Mutating a minibinder against glycine cleavage system H protein

The target is glycine cleavage system H protein from leotiomyceta.

Target sequence: MSSSALGRLVPTFSRYSVKQVASLRSSINSHSCQWQQPRRAFSARSALLVKKYTEDHEWIELDSDGKTGTIGITAYAAKALGDVVYVELPEIGMDVAKGDTIGAVESVKSASDIMTPVSGKISDHNKLLEEKPGTINKSPESEGWLAKIEVTDLNELDALMSKEDYDNFEKE

Starting binder sequence: MTEPEMVRALYAEVAKANEAVLREITRKIRATSSPEELARLLRLYAEQRAIMARDRAIISGIYDVAQERDARRRGQ

Backbone model:
Amino acid sequence: MSSSALGRLVPTFSRYSVKQVASLRSSINSHSCQWQQPRRAFSARSALLVKKYTEDHEWIELDSDGKTGTIGITAYAAKALGDVVYVELPEIGMDVAKGDTIGAVESVKSASDIMTPVSGKISDHNKLLEEKPGTINKSPESEGWLAKIEVTDLNELDALMSKEDYDNFEKE
Amino acid sequence: MTEPEMVRALYAEVAKANEAVLREITRKIRATSSPEELARLLRLYAEQRAIMARDRAIISGIYDVAQERDARRRGQ
Repeated sequence: MSSSALGRLVPTFSRYSVKQVASLRSSINSHSCQWQQPRRAFSARSALLVKKYTEDHEWIELDSDGKTGTIGITAYAAKALGDVVYVELPEIGMDVAKGDTIGAVESVKSASDIMTPVSGKISDHNKLLEEKPGTINKSPESEGWLAKIEVTDLNELDALMSKEDYDNFEKE
Repeated sequence: MTEPEMVRALYAEVAKANEAVLREITRKIRATSSPEELARLLRLYAEQRAIMARDRAIISGIYDVAQERDARRRGQ
């Protein structure tokens, strides 16, 4: 069998080129403009870890500190993938922008890229999945979490779907 | 260990190796500032994704056969 590594050409198509150019913006909030009239406090219900969902079948839930989000895939996505055999977890310490690919979930039948629902810095990943990737199938929205992220723009959570919105989205 | 379990374990090792290659290419993409190097790395990335799709297709076929054999054995 001859090696085909020589002369192999692939058309340029990659979200990485677009994301690399657009991914890191210095969107440091200038503090000069909003202090006299703060919005009413972010609702206590949101600060109490209500899950939010994406159209890409990820979920995120803020931890009790109100700053760290836990990310995973939905039960729907886990079922569609089938038996998960390997998970590519994000590198701790990496800065990511909303929508960036942070990992992948591999099954014998398919694979899915995992995109972060929000911008931030990856602070942890679920090492259990390195040895027991099937935990994603058993407990996708609890023990099968993928990563934790220190959220840099909490307003991004407001744009995500509630559980009810997500359930309606799936039916379409 | 059943035959389907053995095939899943085999693919887990294949997936791990393939994802490690993809991870390294991705790291280099994020680190480069050279347009020429970026173009080369994007080609390598696409090539690696094609290898991964091929490997999955091969293993999926092997897995289907293993499942059929195992189902027949259980049907005794």

All structures and outcomes here come from computation, not from experiment.

The starting design is the first incumbent. E19M replaces a helix 1 glutamate that lies against target Tyr86, Glu88 and Glu106, and R56V replaces a helix 2 arginine that forms a salt bridge with Glu106 and contacts Ser110 and Ala111. Predicted result against the incumbent: far worse. No reliable complex emerges. Valine cannot supply arginine's reach or charge, which may outweigh any relief from removing an acid near two target acids.

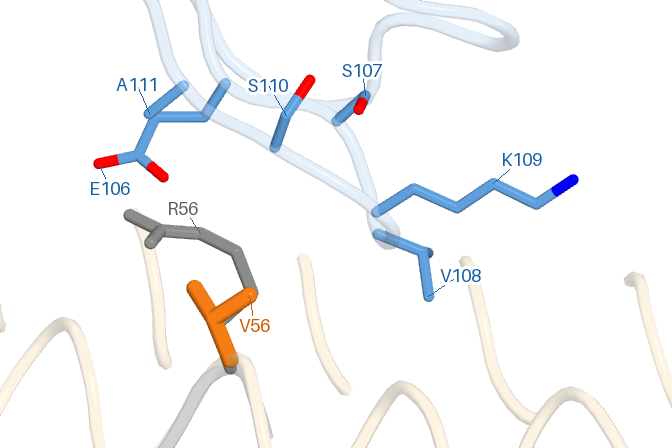
R56V on the earlier pose near target Glu106, Ser110 and Ala111, with the old side chain gray, the new one orange and target residues blue. Throughout, dashed lines are the polar contacts of just the one model drawn; only those that persist from model to model count as bonds in the text.

A15L enlarges a helix 1 alanine touching target Tyr86 and Glu106, while M52K puts a charge on helix 2 where methionine only grazes Glu106. With both applied, binding is presumably much reduced. The binder's placement is too uncertain to read contacts from, so either mutation could be responsible.

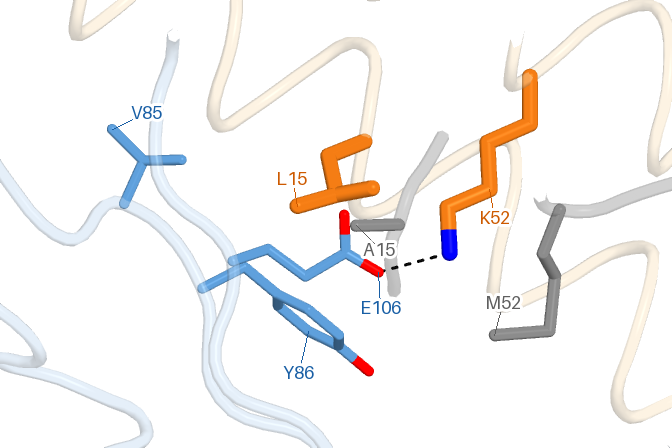
A15L and M52K with target Val85, Tyr86 and Glu106.

L38Y and R43D change two helix 2 residues that have no lasting contact with the target. The variant behaves in the prediction as a severely compromised binder, again without a dependable pose. Contacts do not explain this; the bulkier ring or the reversed charge might disturb the binder itself.

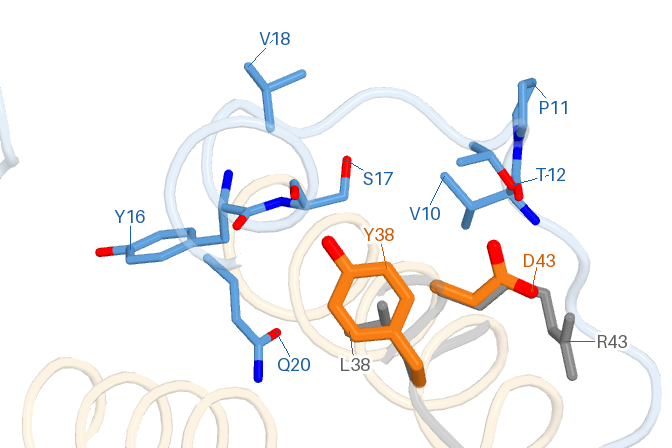
R43D and L38Y on the earlier pose, near target Val10, Pro11, Thr12 and Tyr16.

A15V branches the side chain facing target Tyr86 and Glu106, and L38M alters the noncontacting leucine. If these were made, binding would probably be weakened. Val15 keeps both neighbors and Met38 stays off the target, but the pose moves. New hydrogen bonds form to target Tyr86 and Asp83, while binder Arg49 loses its salt bridge to Asp113. Valine's poor fit to helical backbones may contribute.

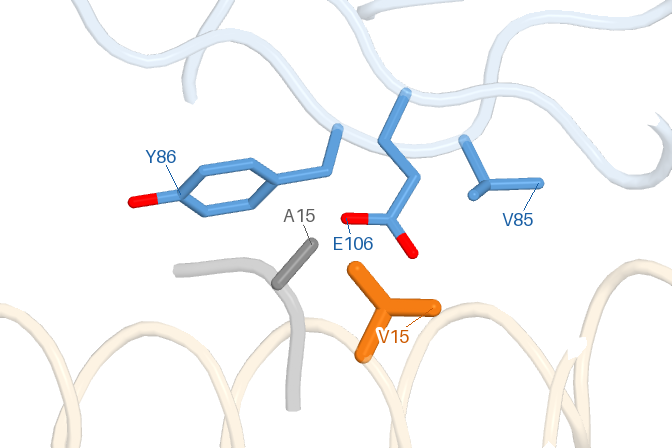
A15V with target Val85, Tyr86 and Glu106.

A17E changes a helix 1 alanine with no target partner, and E19W replaces the glutamate beside target Tyr86, Glu88 and Glu106. Predicted result against the incumbent: far better. Trp19 covers Tyr86, Glu88 and Ala104 and hydrogen-bonds to Glu106, while Glu17 makes no steady contact. In the shifted pose, binder Ser60 and Asp64 engage target Lys109. The likely gain is a broad ring with an NH donor in place of a repelled charge, though E19W is not tested alone. This variant becomes the incumbent.

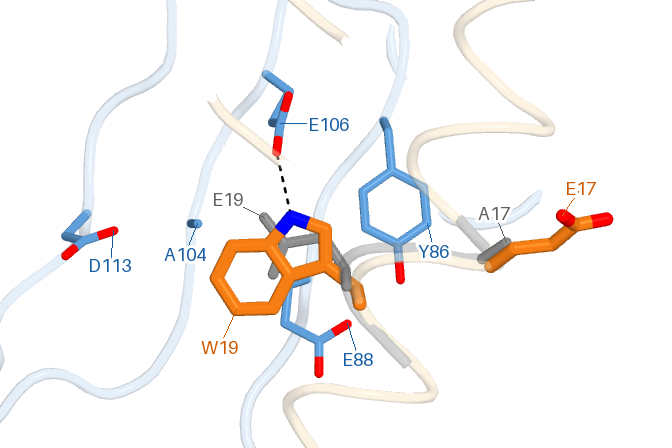
E19W and A17E with target Tyr86, Glu88, Ala104 and Glu106.

R8Q neutralizes a helix 1 arginine that pairs with target Asp83 and contacts Val85 and Val108. A12Q lengthens a nearby alanine resting on Val85. With both applied, binding is presumably maintained. Gln8 keeps the valines but loses Asp83, and Gln12 hydrogen-bonds to the Val85 backbone. Either the new bond compensates or the salt bridge matters little. The incumbent stays.

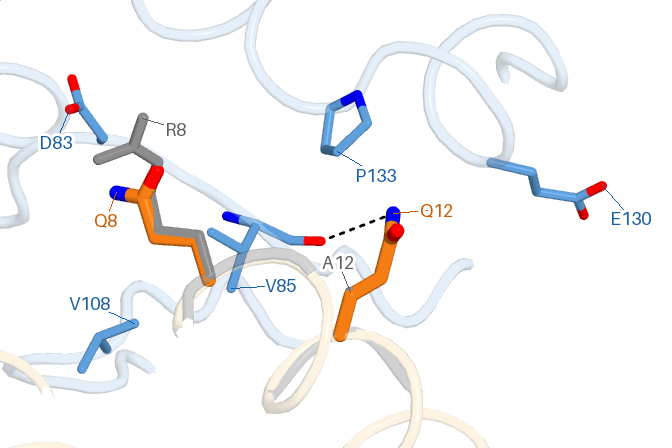
R8Q and A12Q with target Asp83, Val85 and Val108, the old binder overlaid on the new pose.

Y11F removes the hydroxyl from a helix 1 tyrosine that contacts target Val85, Ser107 and Val108 and hydrogen-bonds to Glu106. I59S shrinks a helix 2 isoleucine that skims Val108. The variant is modelled as a weaker binder. Phe11 holds no steady target contact, although Ser59 gains a hydrogen bond to the Val108 backbone. Reduced nonpolar cover over the two target valines is a plausible cause.

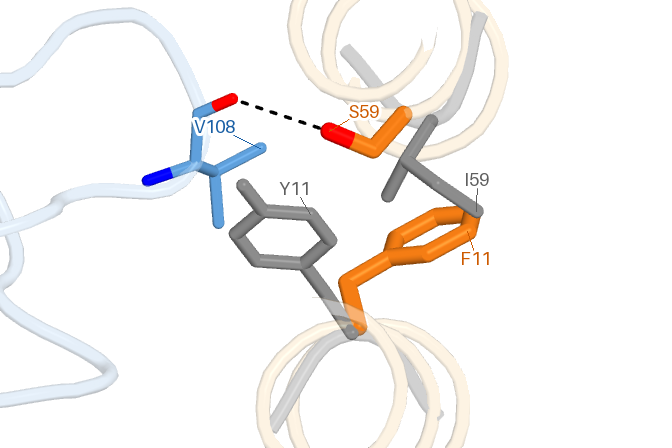
Y11F and I59S near target Val108, the old binder overlaid on the new pose.

R8M replaces the arginine at target Asp83, Val85 and Val108, and S60K replaces the helix 2 serine that hydrogen-bonds to Lys109. If these were made, binding would probably be compromised. Met8 still touches Asp83 and Val85, without a salt bridge. Lys60 only brushes Val108 and Lys109, and binder Asp64 loses its pairing with Lys109. Since the glutamine variant tolerates losing the charge at position 8, placing lysine beside lysine is the likelier problem.

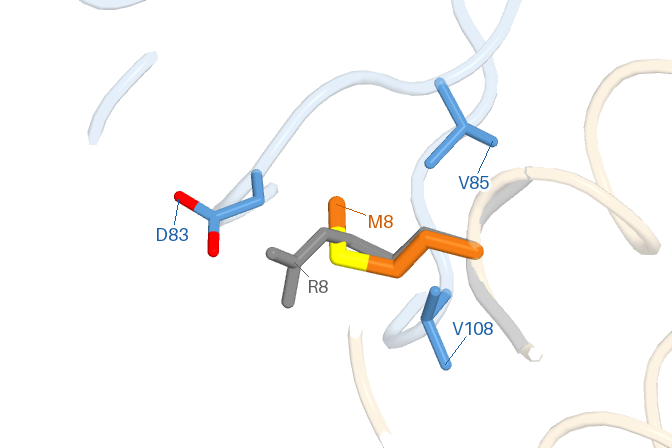
R8M with target Asp83, Val85 and Val108, the old binder overlaid on the new pose.

M52W and S60F put aromatic rings on helix 2, where methionine grazes target Glu106 and serine bonds to Lys109. Predicted result against the incumbent: far worse. Trp52 hydrogen-bonds to Glu106 and Phe60 leans on Val108 and Lys109, yet binder Arg56 leaves Ser110 and the Asp64 salt bridge to Lys109 disappears. The added bulk may push helix 2 out of its seat along this target loop.

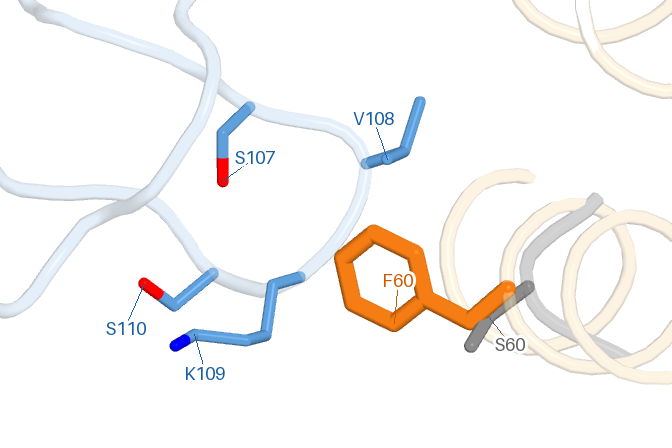
S60F with target Ser107 through Ser110, the old binder overlaid on the new pose.

W19F trims the ring that covers target Tyr86, Glu88 and Ala104 and bonds to Glu106, while S60D makes the partner of Lys109 acidic. With both applied, binding is presumably reduced. Phe19 touches all four residues but cannot donate the hydrogen bond, and Asp60 forms a salt bridge with Lys109. The lost indole NH may matter, though every variant replacing Ser60 fares worse, so the cause remains shared or uncertain.

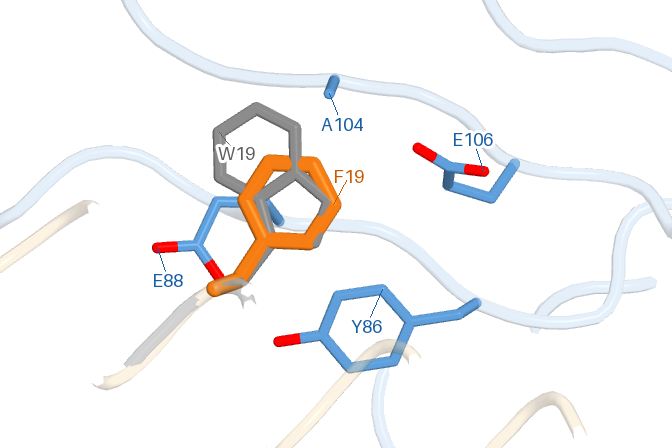
W19F with target Tyr86, Glu88, Ala104 and Glu106, the old binder overlaid on the new pose.

L10F changes a helix 1 leucine with no steady target contact, and A15L enlarges the alanine that now touches only target Tyr86. The variant behaves in the prediction as an improved binder and becomes the incumbent. Leu15 spans Tyr86 and Glu106, while Phe10 stays off the target. As the pose shifts, binder Leu42 meets target Phe13, and binder Tyr11 gives up Glu106 and Ser107. Leucine may fill space beside Trp19 while suiting a helix better than valine. Its earlier poor showing came with M52K and Glu19, so context appears to matter.

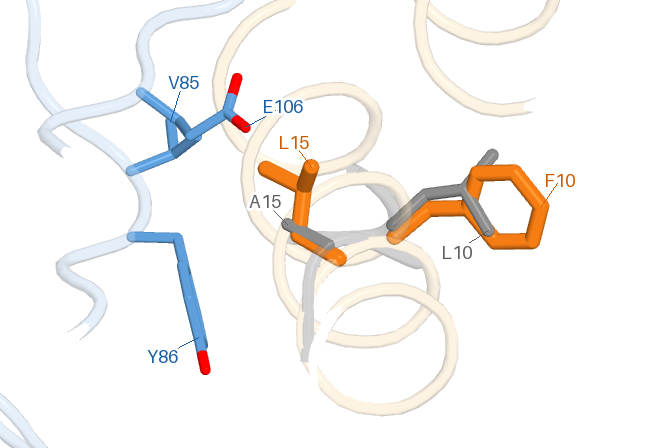
A15L and L10F with target Val85, Tyr86 and Glu106, the old binder overlaid on the new pose.

Y11H reduces the ring lying on target Val85 and Val108, and L38A shortens the noncontacting leucine. If these were made, binding would probably be weakened. His11 retains both valines and Ala38 touches no target residue, so the contacts offer little explanation. Histidine may cover the valines less well, or the binder may need Leu38 for its own structure.

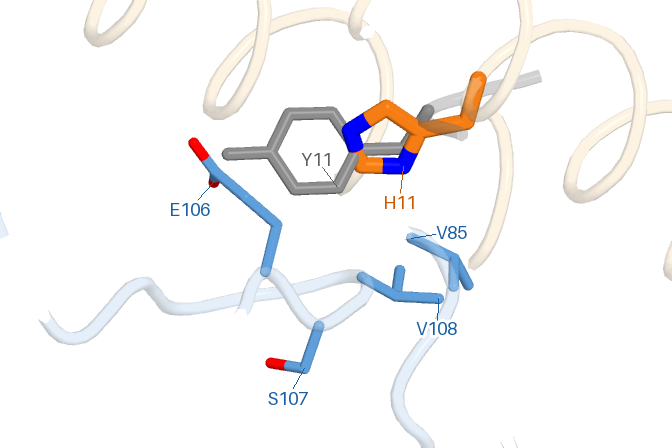
Y11H with target Val85, Glu106, Ser107 and Val108.

R8K swaps the basic residue that pairs with target Asp83 and touches Val85. Y45F changes a helix 2 tyrosine with no lasting target contact. Predicted result against the incumbent: equivalent. Lys8 preserves both interactions, as its charge and long chain would suggest. Phe45 reaches target Leu6 and Val10 while binder Leu42 loses Phe13, perhaps an even exchange. The incumbent stays.

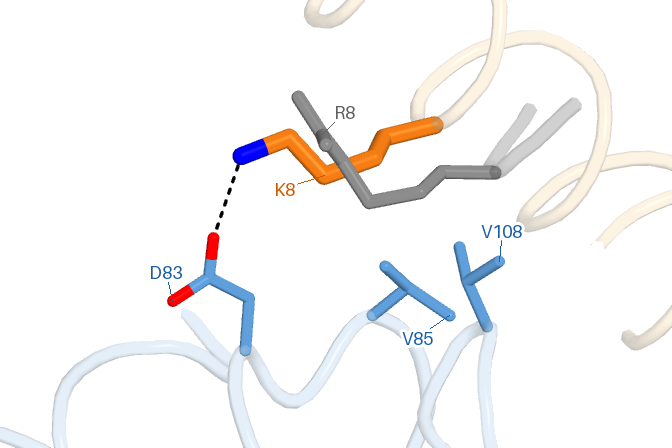
R8K with target Asp83, Val85 and Val108.

Y11R replaces the ring on target Val85 and Val108, and Y45V shrinks the noncontacting tyrosine. With both applied, binding is presumably maintained. Arg11 keeps the valines, pairs with Glu106 and hydrogen-bonds to the Ser107 and Val108 backbone; Val45 makes no steady contact. However, binder Arg8 and Arg56 lose their salt bridges to Asp83 and Glu106, so the gains appear to be offset. The incumbent stays.

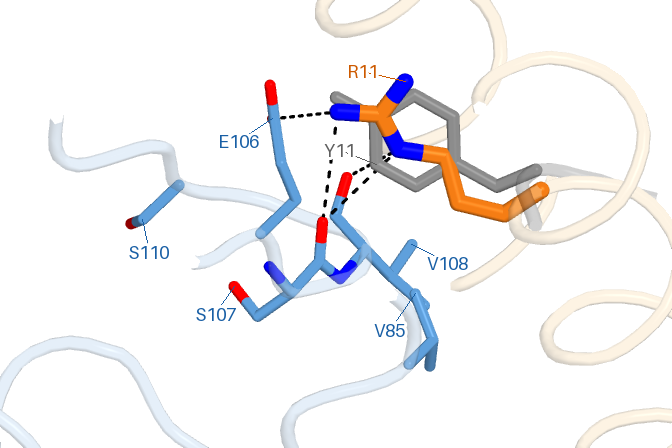
Y11R with target Val85, Glu106, Ser107 and Val108.

K16G removes a helix 1 side chain resting on target Tyr86, and E47G removes a helix 2 side chain that just reaches Gly7. The variant is modelled as equivalent to the incumbent, which stays. Gly16 hardly meets Tyr86 and Gly47 has no steady partner. Both side chains seem dispensable at the interface, although glycine generally destabilizes helices.

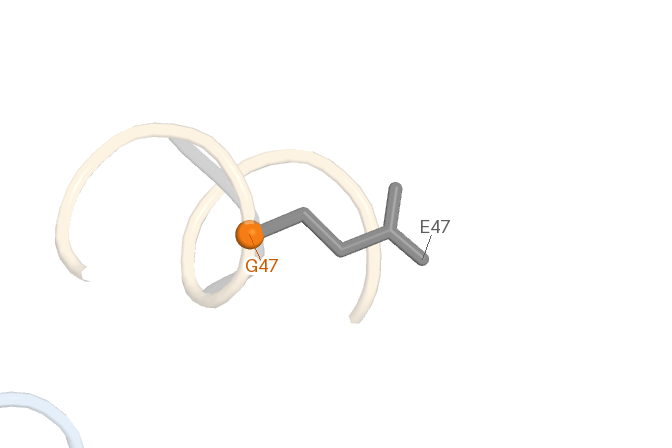
E47G with no target residue close enough to draw, the old binder overlaid on the new pose.

L38S makes the noncontacting leucine polar, and I59L reshapes the isoleucine that now sits against target Val108. If these were made, binding would probably be severely compromised. Ser38 hydrogen-bonds to target Arg25, but Leu59 lets go of Val108, and binder Leu42 and Arg56 lose Phe13 and Ser110. Isoleucine's shape may suit Val108. All variants replacing Leu38 also fare worse, hinting at a structural role, though each carries another mutation.

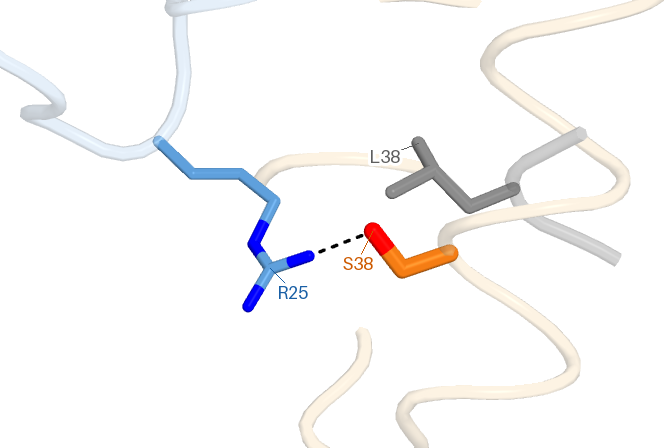
L38S with target Arg25.

The best design overall is the L10F/A15L variant, which also carries A17E and E19W. It is predicted to bind far better than the starting design, and its modelled interface is confident.

Final binder sequence: MTEPEMVRAFYAEVLKENWAVLREITRKIRATSSPEELARLLRLYAEQRAIMARDRAIISGIYDVAQERDARRRGQ

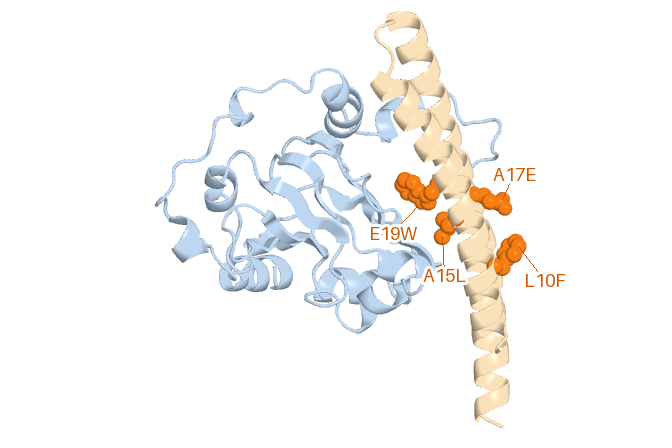
The final complex, with the target pale blue, the binder pale orange and side chains differing from the start as orange spheres.

The predictions favor nonpolar cover from helix 1 over the target's strands. Binder position 19 does best as tryptophan, covering Tyr86, Glu88 and Ala104 and donating a hydrogen bond to Glu106, with leucine beside it at 15. Position 11 suits tyrosine or arginine over Val85 and Val108, while the phenylalanine and histidine variants fare worse.

Around this patch, binder arginines meet target acids: Arg8 with Asp83, Arg23 with Glu88, Arg30 with Glu91, Arg49 with Asp113 and Arg56 with Glu106. Position 8 also accepts lysine or glutamine, whereas Arg56 looks worth keeping. On helix 2, Ile59 and Tyr63 cover target Val108, and Leu42 and Arg43 reach target Phe13 and Leu9, though the Phe13 contact can go at no apparent cost.

With the caution that every mutation is tested in a pair, the predictions favor keeping binder Leu38, Met52, Ile59 and Ser60, and avoiding an acid at 19, added bulk at 52 and 60, and a positive charge facing target Lys109.